Mutating a minibinder against a 4Fe-4S Wbl-type protein

The target is a 4Fe-4S Wbl-type domain-containing protein from Actinomadura.

Target sequence: MTVHPSKLSLTSREALGFTEAECLYDPELHTGPEAVDESPEEEAARHLIATEVCLACPLLGQCLRRAVAGSPEPGIWGTFDAESLTAIIDDGNTADHALSEVA

Starting binder sequence: SNIDVMSFEEIDELLNELEDILNSIKDKSTPEYKHAMRLAQILKRLVRKQIAMEKPSKAMLKITRRYLKRLVKAVVALQ

Structure prediction before any mutation:
Amino acid sequence: MTVHPSKLSLTSREALGFTEAECLYDPELHTGPEAVDESPEEEAARHLIATEVCLACPLLGQCLRRAVAGSPEPGIWGTFDAESLTAIIDDGNTADHALSEVA
Amino acid sequence: SNIDVMSFEEIDELLNELEDILNSIKDKSTPEYKHAMRLAQILKRLVRKQIAMEKPSKAMLKITRRYLKRLVKAVVALQ
Repeated sequence: MTVHPSKLSLTSREALGFTEAECLYDPELHTGPEAVDESPEEEAARHLIATEVCLACPLLGQCLRRAVAGSPEPGIWGTFDAESLTAIIDDGNTADHALSEVA
Repeated sequence: SNIDVMSFEEIDELLNELEDILNSIKDKSTPEYKHAMRLAQILKRLVRKQIAMEKPSKAMLKITRRYLKRLVKAVVALQ
């Protein structure tokens, strides 16, 4: 699975061009808290906040290209959850299609 | 103040205070400042939507409190 940008090591972020990703400040916002169980409603609420952060991220397009090029791990990537991106990939669509769907 | 017991209305008031603090900070060019201001604005929009609702969401309240605590820490670090 492709690692979410918020979880990349410093070396990997520099190598892959993700040093300015907004998700670095609150990784758990995008991939979920490890220590706390969330209800589906709590997950949806966190998703809304993560989506707003992605909309402000200068690397949104690059994030979507990374996700579509591989098998994105669970989390919010460029406003999409990984499952939605997997469906786009399985339909034979591209990162440009995903980018056109961004609100 | 204890964020874990705040209502949406009390959170809105704290967000206004945090924005006033952020507006007073001289160096607005740092990534840390931009992140804090963005998170404050996002939470404020979401909270005001909840206040306008007939039945505000308990899940949204819990999540808002979580990220408000992180915002407070970020604002304190900028001072």

Every structure and outcome here comes from prediction, and none has been measured.

With the starting design as the baseline, what does Pro31→Leu/Tyr67→Lys, in the binder's second and third helices, do?

Result: The variant ranks far worse. Pro31 only grazes the target's Tyr25, and leucine finds no lasting partner. Lys67 keeps the tyrosine's contact with target Leu29 and adds salt bridges to Asp26 and Glu28. Losing the aromatic ring may outweigh those charge pairs, but neither mutation is tested alone.

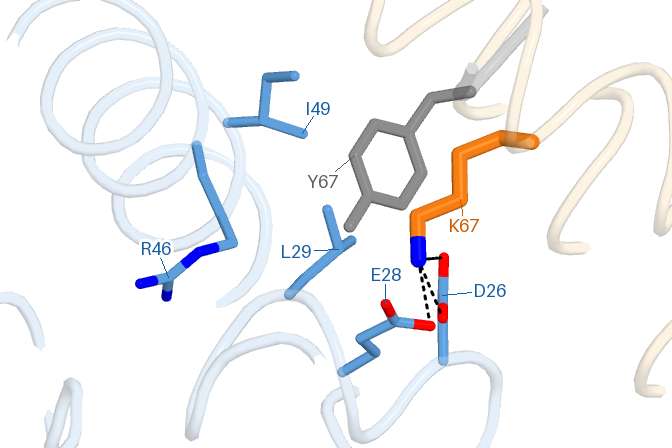
Tyr67→Lys near target Asp26, Glu28 and Leu29, with the old side chain in gray, the new one in orange and target residues in blue. Dashes in these pictures mark polar contacts in a single prediction; only those that persist from model to model count as bonds in the text.

How does Ile42→Leu, in the binder's second helix, fare?

Result: The modelled interface deteriorates. Isoleucine lies against the target's Glu52 and Val53, whereas leucine reaches only Glu52, and contacts shift elsewhere too. The two side chains are the same size, so isoleucine's branching close to the backbone probably fits this spot better.

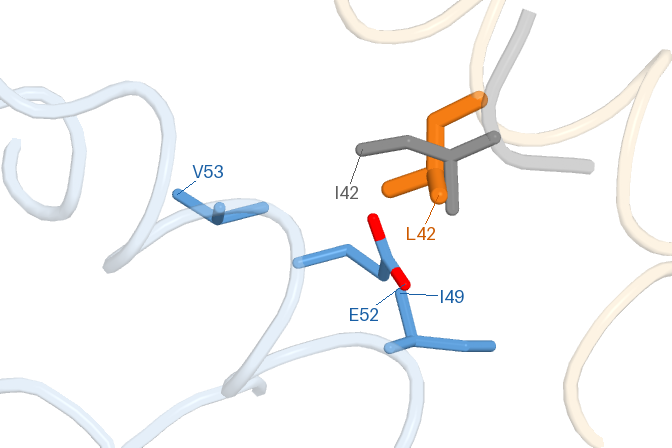
Ile42→Leu beside target Ile49, Glu52 and Val53.

What follows from Lys62→Glu in the binder's third helix?

Result: It is predicted to weaken binding greatly. Lys62 rests on the target's Glu42 and forms a salt bridge with it. Glutamate puts a negative charge beside that acid, so attraction giving way to repulsion is the likely cause.

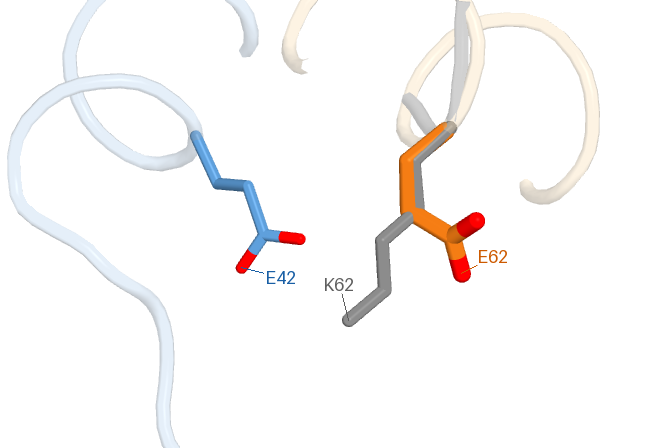
Lys62→Glu beside target Glu42.

What happens when the binder carries Ile42→Leu/Arg70→Glu?

Result: The predicted effect is strongly negative, and the binder can no longer be placed reliably. In the baseline, Arg70 in the third helix pairs with the target's Asp26 and Glu28. Leu42 alone costs less than this, which suggests that bringing a glutamate to those acids adds to the damage.

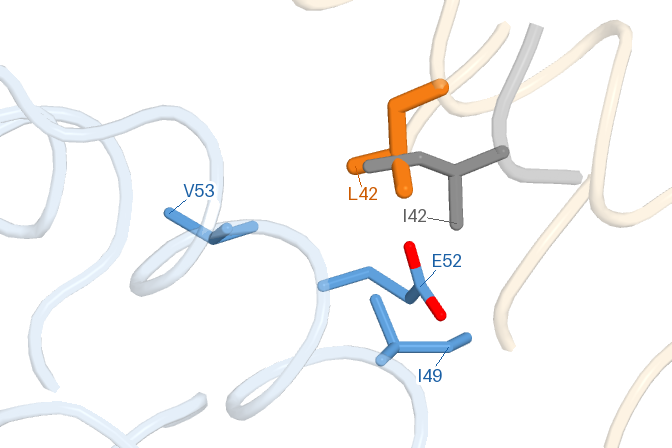
Ile42→Leu with target Ile49, Glu52 and Val53.

What does Pro31→Arg do in the binder's second helix?

Result: This variant ranks better and becomes the baseline. Where proline hardly meets the target, arginine hydrogen-bonds to the backbone of Thr19 in a target loop. Binder Glu32 also settles against target Tyr25, and binder Ile42 against Ile49. Arginine's reach and polar tip may supply what the earlier leucine could not.

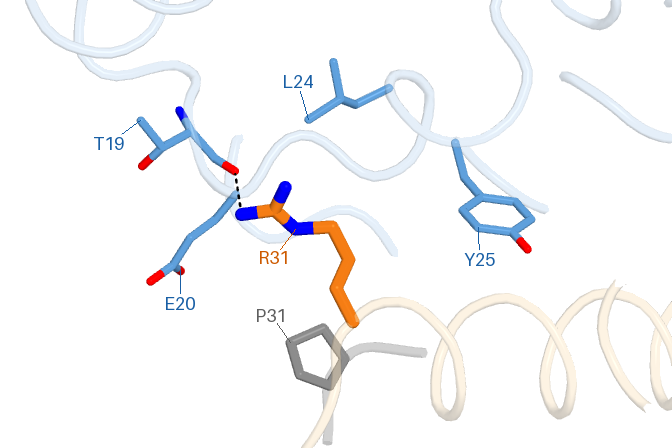
Pro31→Arg near target Thr19, Glu20, Leu24 and Tyr25.

One turn along the same helix, what is the effect of His35→Phe?

Result: The ranking is essentially unchanged, so His35 stays. Histidine touches the target's Tyr25, and phenylalanine extends that contact to Asp26 and Val53. The broader footprint brings no evident gain, for reasons the contacts do not reveal.

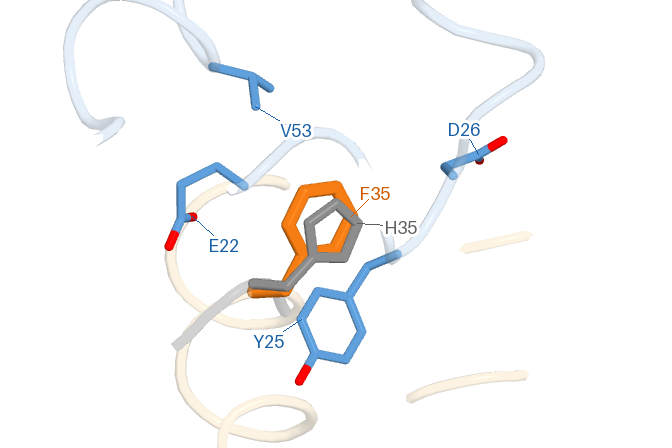
His35→Phe among target Glu22, Tyr25, Asp26 and Val53.

How does Lys62→Arg/Arg66→Ala, in the binder's third helix, compare with the baseline?

Result: The modelled interface deteriorates sharply. Arg62 preserves the packing and salt bridge with target Glu42. Ala66 gives up arginine's salt bridge to target Glu38, though it also removes a positive charge from beside target Arg46, and binder Tyr67 loses touch with Arg46. The missing bridge is a plausible cause, but the bulkier Arg62 may contribute.

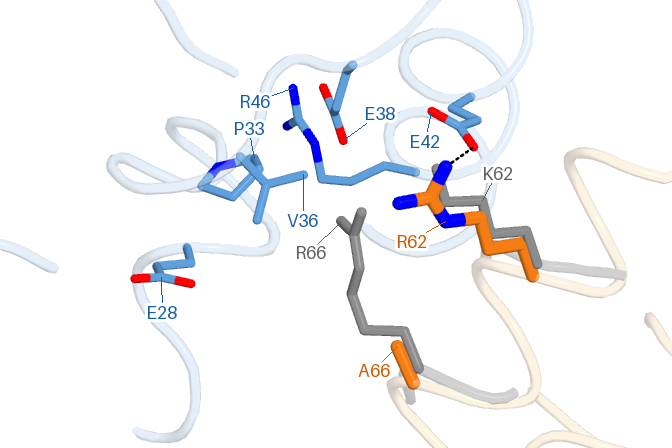
Lys62→Arg/Arg66→Ala near target Glu38, Glu42 and Arg46.

What comes of Ala59→Lys/Ala74→Gln, toward opposite ends of that helix?

Result: The variant ranks much worse, with no dependable bound arrangement. In the baseline, Ala59 sits against the target's Glu41 and Glu42, while Ala74 has no regular partner. Lysine would complement those acids in charge but may be too large for the space. The pair cannot establish which mutation is responsible.

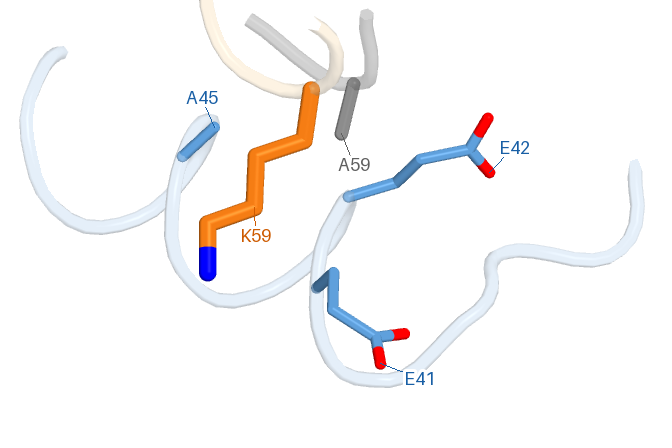
Ala59→Lys with target Glu41, Glu42 and Ala45.

What does Ala59→Asn do on its own?

Result: Binding is predicted to weaken substantially. Asparagine holds on to the target's Glu41 but loses alanine's contact with Glu42. As with lysine, a reasonable inference is that the binder comes too close to the target here to accommodate much side chain.

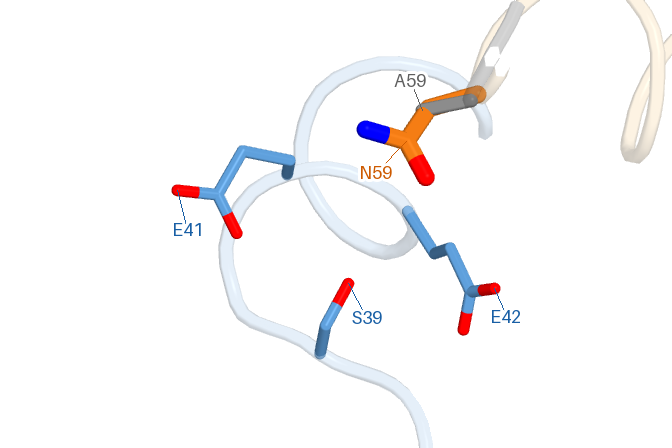
Ala59→Asn beside target Ser39, Glu41 and Glu42.

How does the binder respond to Arg45→Gln/Arg66→Glu, in its second and third helices?

Result: The predicted effect is negative. Arg45 pairs with the target's Glu52 and Arg66 with Glu38, and neither replacement keeps a consistent contact. Glu66 finds no salt bridge to the nearby target Arg46 either, and binder Tyr67 again loses that residue. The lost charge pairs probably matter, though their shares cannot be separated.

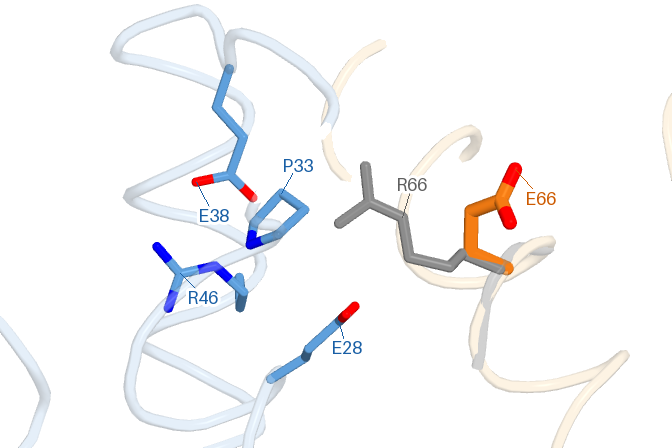
Arg66→Glu near target Glu28, Pro33, Glu38 and Arg46.

What is the effect of Glu32→Gln/His35→Met in the binder's second helix?

Result: The variant ranks about level with the baseline and is not kept. Both original residues lean on the target's Tyr25. Gln32 only brushes it, while Met35 holds that contact and adds Val53. Either both changes matter little, or a loss at one offsets a gain at the other.

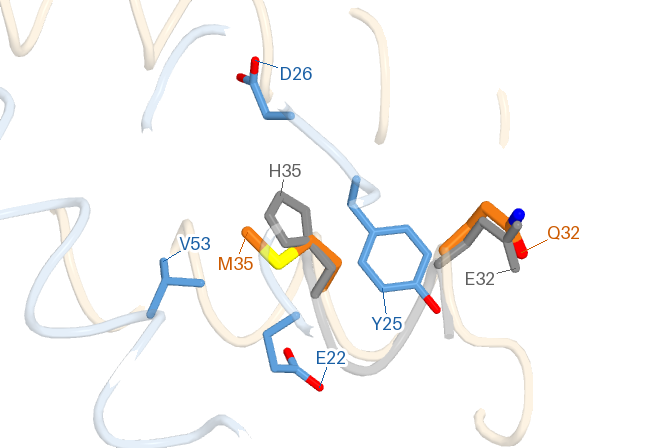
Glu32→Gln/His35→Met around target Glu22, Tyr25, Asp26 and Val53.

And what of His35→Tyr/Leu39→Met on the same helix?

Result: The modelled interface improves, and both mutations join the baseline. Tyr35 spreads from the target's Tyr25 to Glu22 and Val53. Met39 rests on target Ile49, which leucine scarcely reached, although binder Ile42 loses its own contact there. Fuller coverage of this partly hydrophobic surface may explain the gain, with neither mutation able to claim it alone.

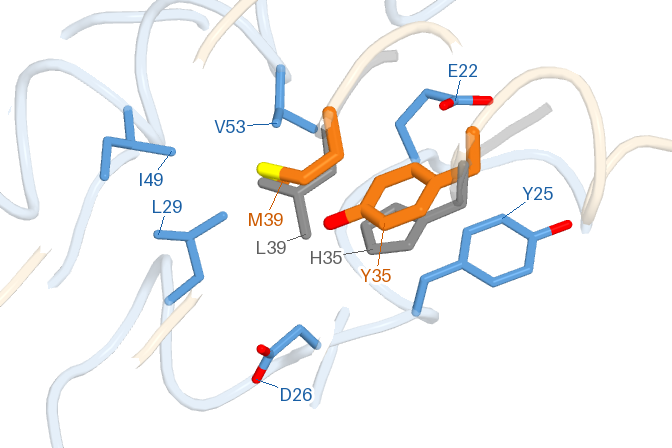
His35→Tyr/Leu39→Met among target Glu22, Tyr25, Ile49 and Val53.

What happens with Tyr35→Phe/Ile63→Trp, in the binder's second and third helices?

Result: This pair ranks far worse. Phe35 keeps the target's Glu22 and Tyr25 but drops Val53. Ile63 sits against target Glu42, Ala45 and Arg46; tryptophan stays on the last two, reaches Leu29 and Ile49, and hydrogen-bonds to the Glu42 backbone. Meanwhile binder Met39 loses Ile49, and binder Arg66 loses its bridge to Glu38. Since Phe35 was tolerated earlier, the bulky tryptophan disturbing its neighbors is the likelier explanation.

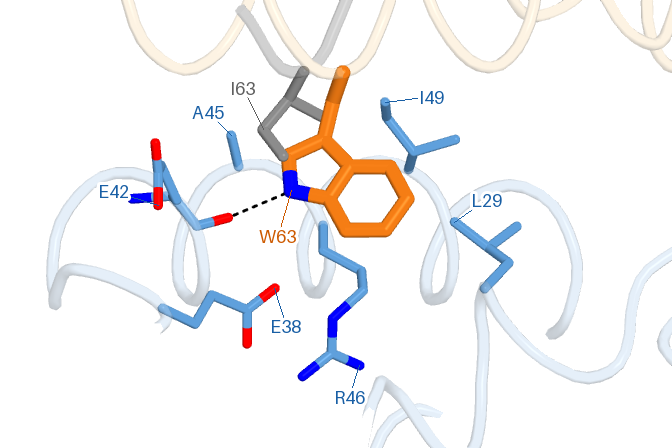
Ile63→Trp among target Leu29, Glu38, Glu42, Ala45, Arg46 and Ile49.

How does Leu46→Phe/Ala74→Lys, also spanning those two helices, fare?

Result: It is predicted to strengthen binding and becomes the baseline. Phe46 widens leucine's contact with target Ile49 to take in Leu48 and Glu52. Unlike the uninvolved alanine, Lys74 lies on target Tyr25, hydrogen-bonds to its backbone and forms a salt bridge with Asp26. Binder Tyr35 gains a hydrogen bond to Asp26 as well. A ring suits the hydrophobic patch and a lysine the acid, so either or both could be responsible.

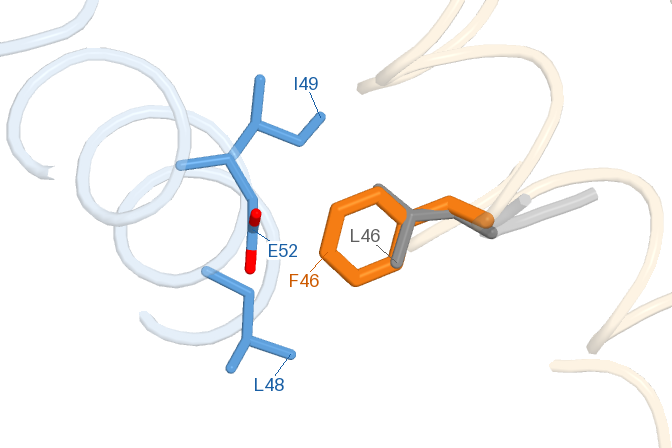
Leu46→Phe beside target Leu48, Ile49 and Glu52.

What does Tyr35→Gln/Lys62→Asp do to the binder?

Result: The predicted effect is severely negative, leaving the binder's position uncertain. Gln35 removes the ring that covers the target's Glu22, Tyr25, Asp26 and Val53. Asp62 replaces the partner of target Glu42 with another acid. Glutamate at that position was very costly by itself, so charge reversal could be enough, and the effect of Gln35 remains unknown.

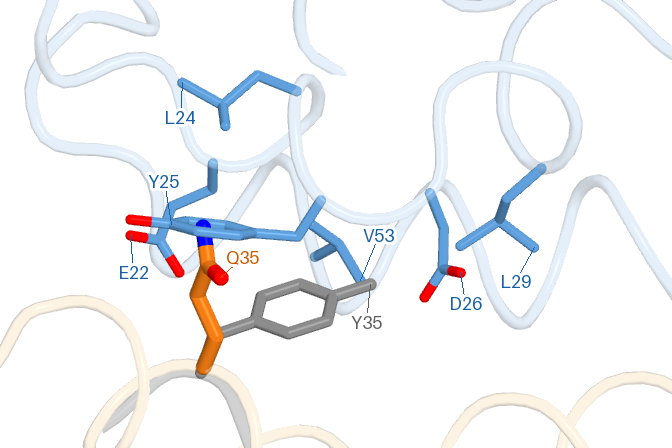
Tyr35→Gln, laid onto the baseline's pose, with target Glu22, Tyr25, Asp26 and Val53.

How does Arg38→Tyr, in the binder's second helix, compare?

Result: The predicted effect is neutral, and Arg38 remains. Arginine bridges to the target's Glu22 and touches Ala56. Tyrosine keeps Ala56 and trades the bridge for packing against Glu52 and a hydrogen bond to its backbone, while binder Ile42 slips off Val53. The gains and losses appear to balance.

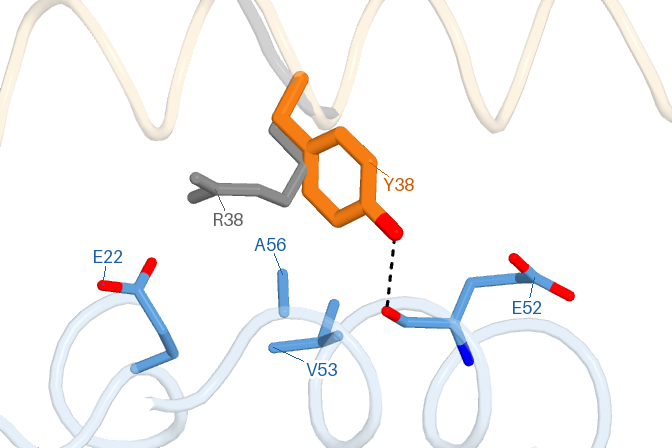
Arg38→Tyr near target Glu22, Glu52, Val53 and Ala56.

What follows when the binder takes Tyr35→Trp/Ala59→Ser?

Result: The ranking hardly moves, and the baseline stands. Trp35 stays on the target's Glu22 and Tyr25 but leaves Asp26 and Val53. Binder Lys74 loses its bridge to Asp26, while new contacts appear elsewhere, including binder Leu43 on target Ile49. Ser59 retains alanine's contacts with target Glu41 and Glu42, which fits the idea that this position needs a small residue.

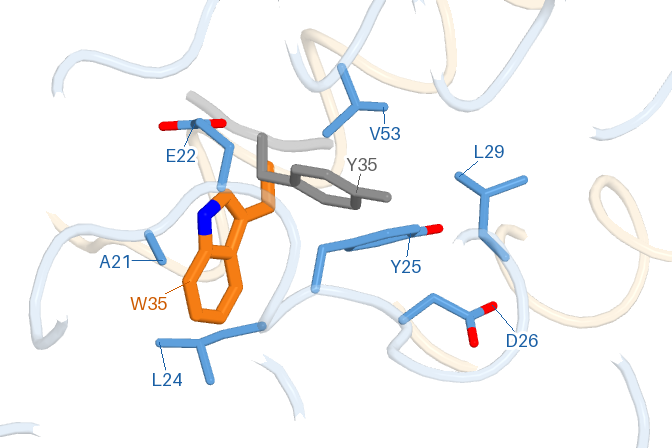
Tyr35→Trp among target Glu22, Tyr25, Asp26 and Val53.

What is the effect of Arg31→Lys/Glu32→Leu in the binder's second helix?

Result: Predicted binding is about the same, so neither mutation is adopted. In this baseline Arg31 rests against the target's Glu20, and lysine forms a salt bridge with that residue instead. Leu32 lies on target Tyr25 as glutamate does. Each replacement keeps the same partner, which may be why so little changes.

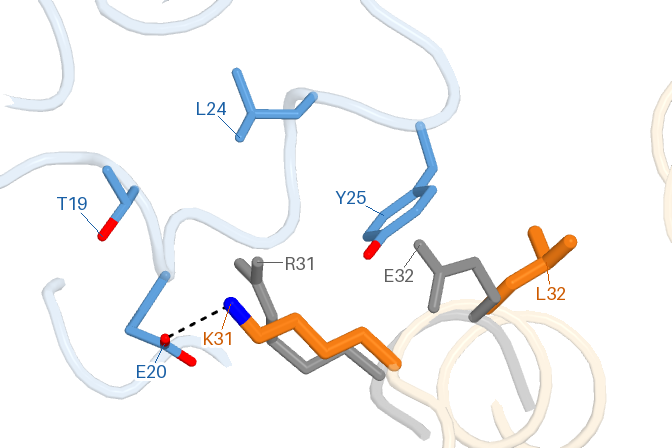
Arg31→Lys/Glu32→Leu near target Thr19, Glu20, Leu24 and Tyr25.

What does Arg38→Met do in that helix?

Result: The modelled interface neither improves nor deteriorates appreciably, and the baseline is retained. Methionine gives up the salt bridge to target Glu22, keeps Ala56 and picks up Val53, which binder Tyr35 loses. Together with the tyrosine variant, this suggests that the bridge is dispensable when a sizeable side chain packs nearby.

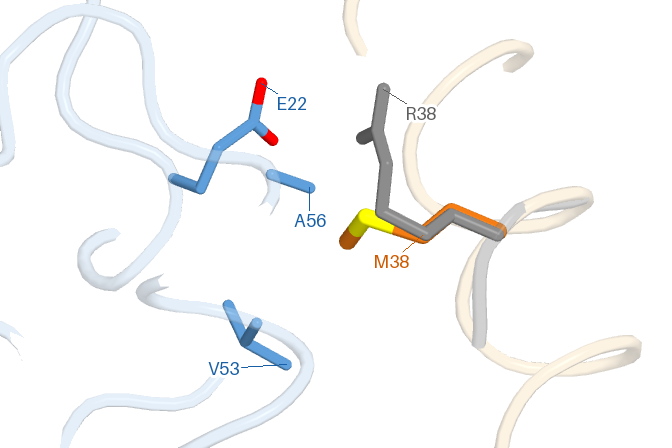
Arg38→Met beside target Glu22, Val53 and Ala56.

The best design overall carries Pro31→Arg/His35→Tyr/Leu39→Met/Leu46→Phe/Ala74→Lys. It ranks far better than the start, and its interface is predicted with confidence.

Final binder sequence: SNIDVMSFEEIDELLNELEDILNSIKDKSTREYKYAMRMAQILKRFVRKQIAMEKPSKAMLKITRRYLKRLVKKVVALQ

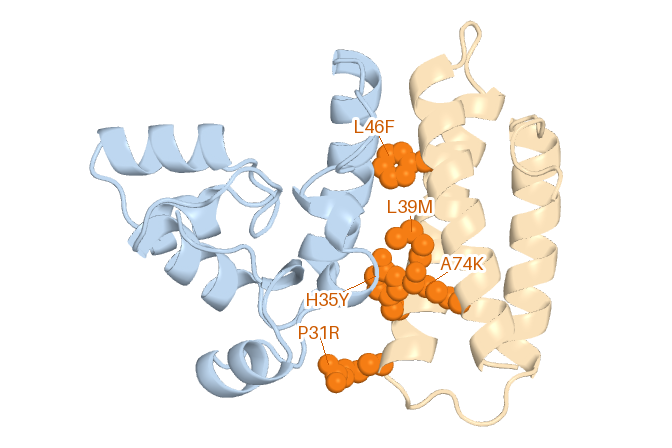
The final complex, with the target in pale blue, the binder in pale orange and side chains that differ from the start as orange spheres.

The predictions favor a binder that meets this target's acids with positive charge, mostly from its third helix. The clearest case is Lys62 opposite target Glu42. Variants with several mutations also support Arg66 opposite Glu38, Arg70 and Lys74 at Asp26, and the second helix's Arg45 opposite Glu52. A long basic residue suits binder position 31, near the target's Thr19 and Glu20.

For packing, they favor the binder's Tyr35 over target Tyr25 and Val53, Met39 and Phe46 around Ile49, and Ile42 against Glu52 and Val53. On the third helix, the best design keeps Ile63 against target Ala45 and Arg46, Tyr67 on Leu29, and a small residue at 59, where alanine or serine appears to fit. Binder positions 32 and 38 are more forgiving, and 35 accepts several large side chains.

The predictions argue against acids at binder position 62 and probably 70, asparagine or anything bulkier at 59, and leucine at 42. Less certainly, they disfavor removing Arg66 or Tyr67 and placing tryptophan at 63. Added contacts alone do not ensure a better ranking, particularly when existing ones are displaced.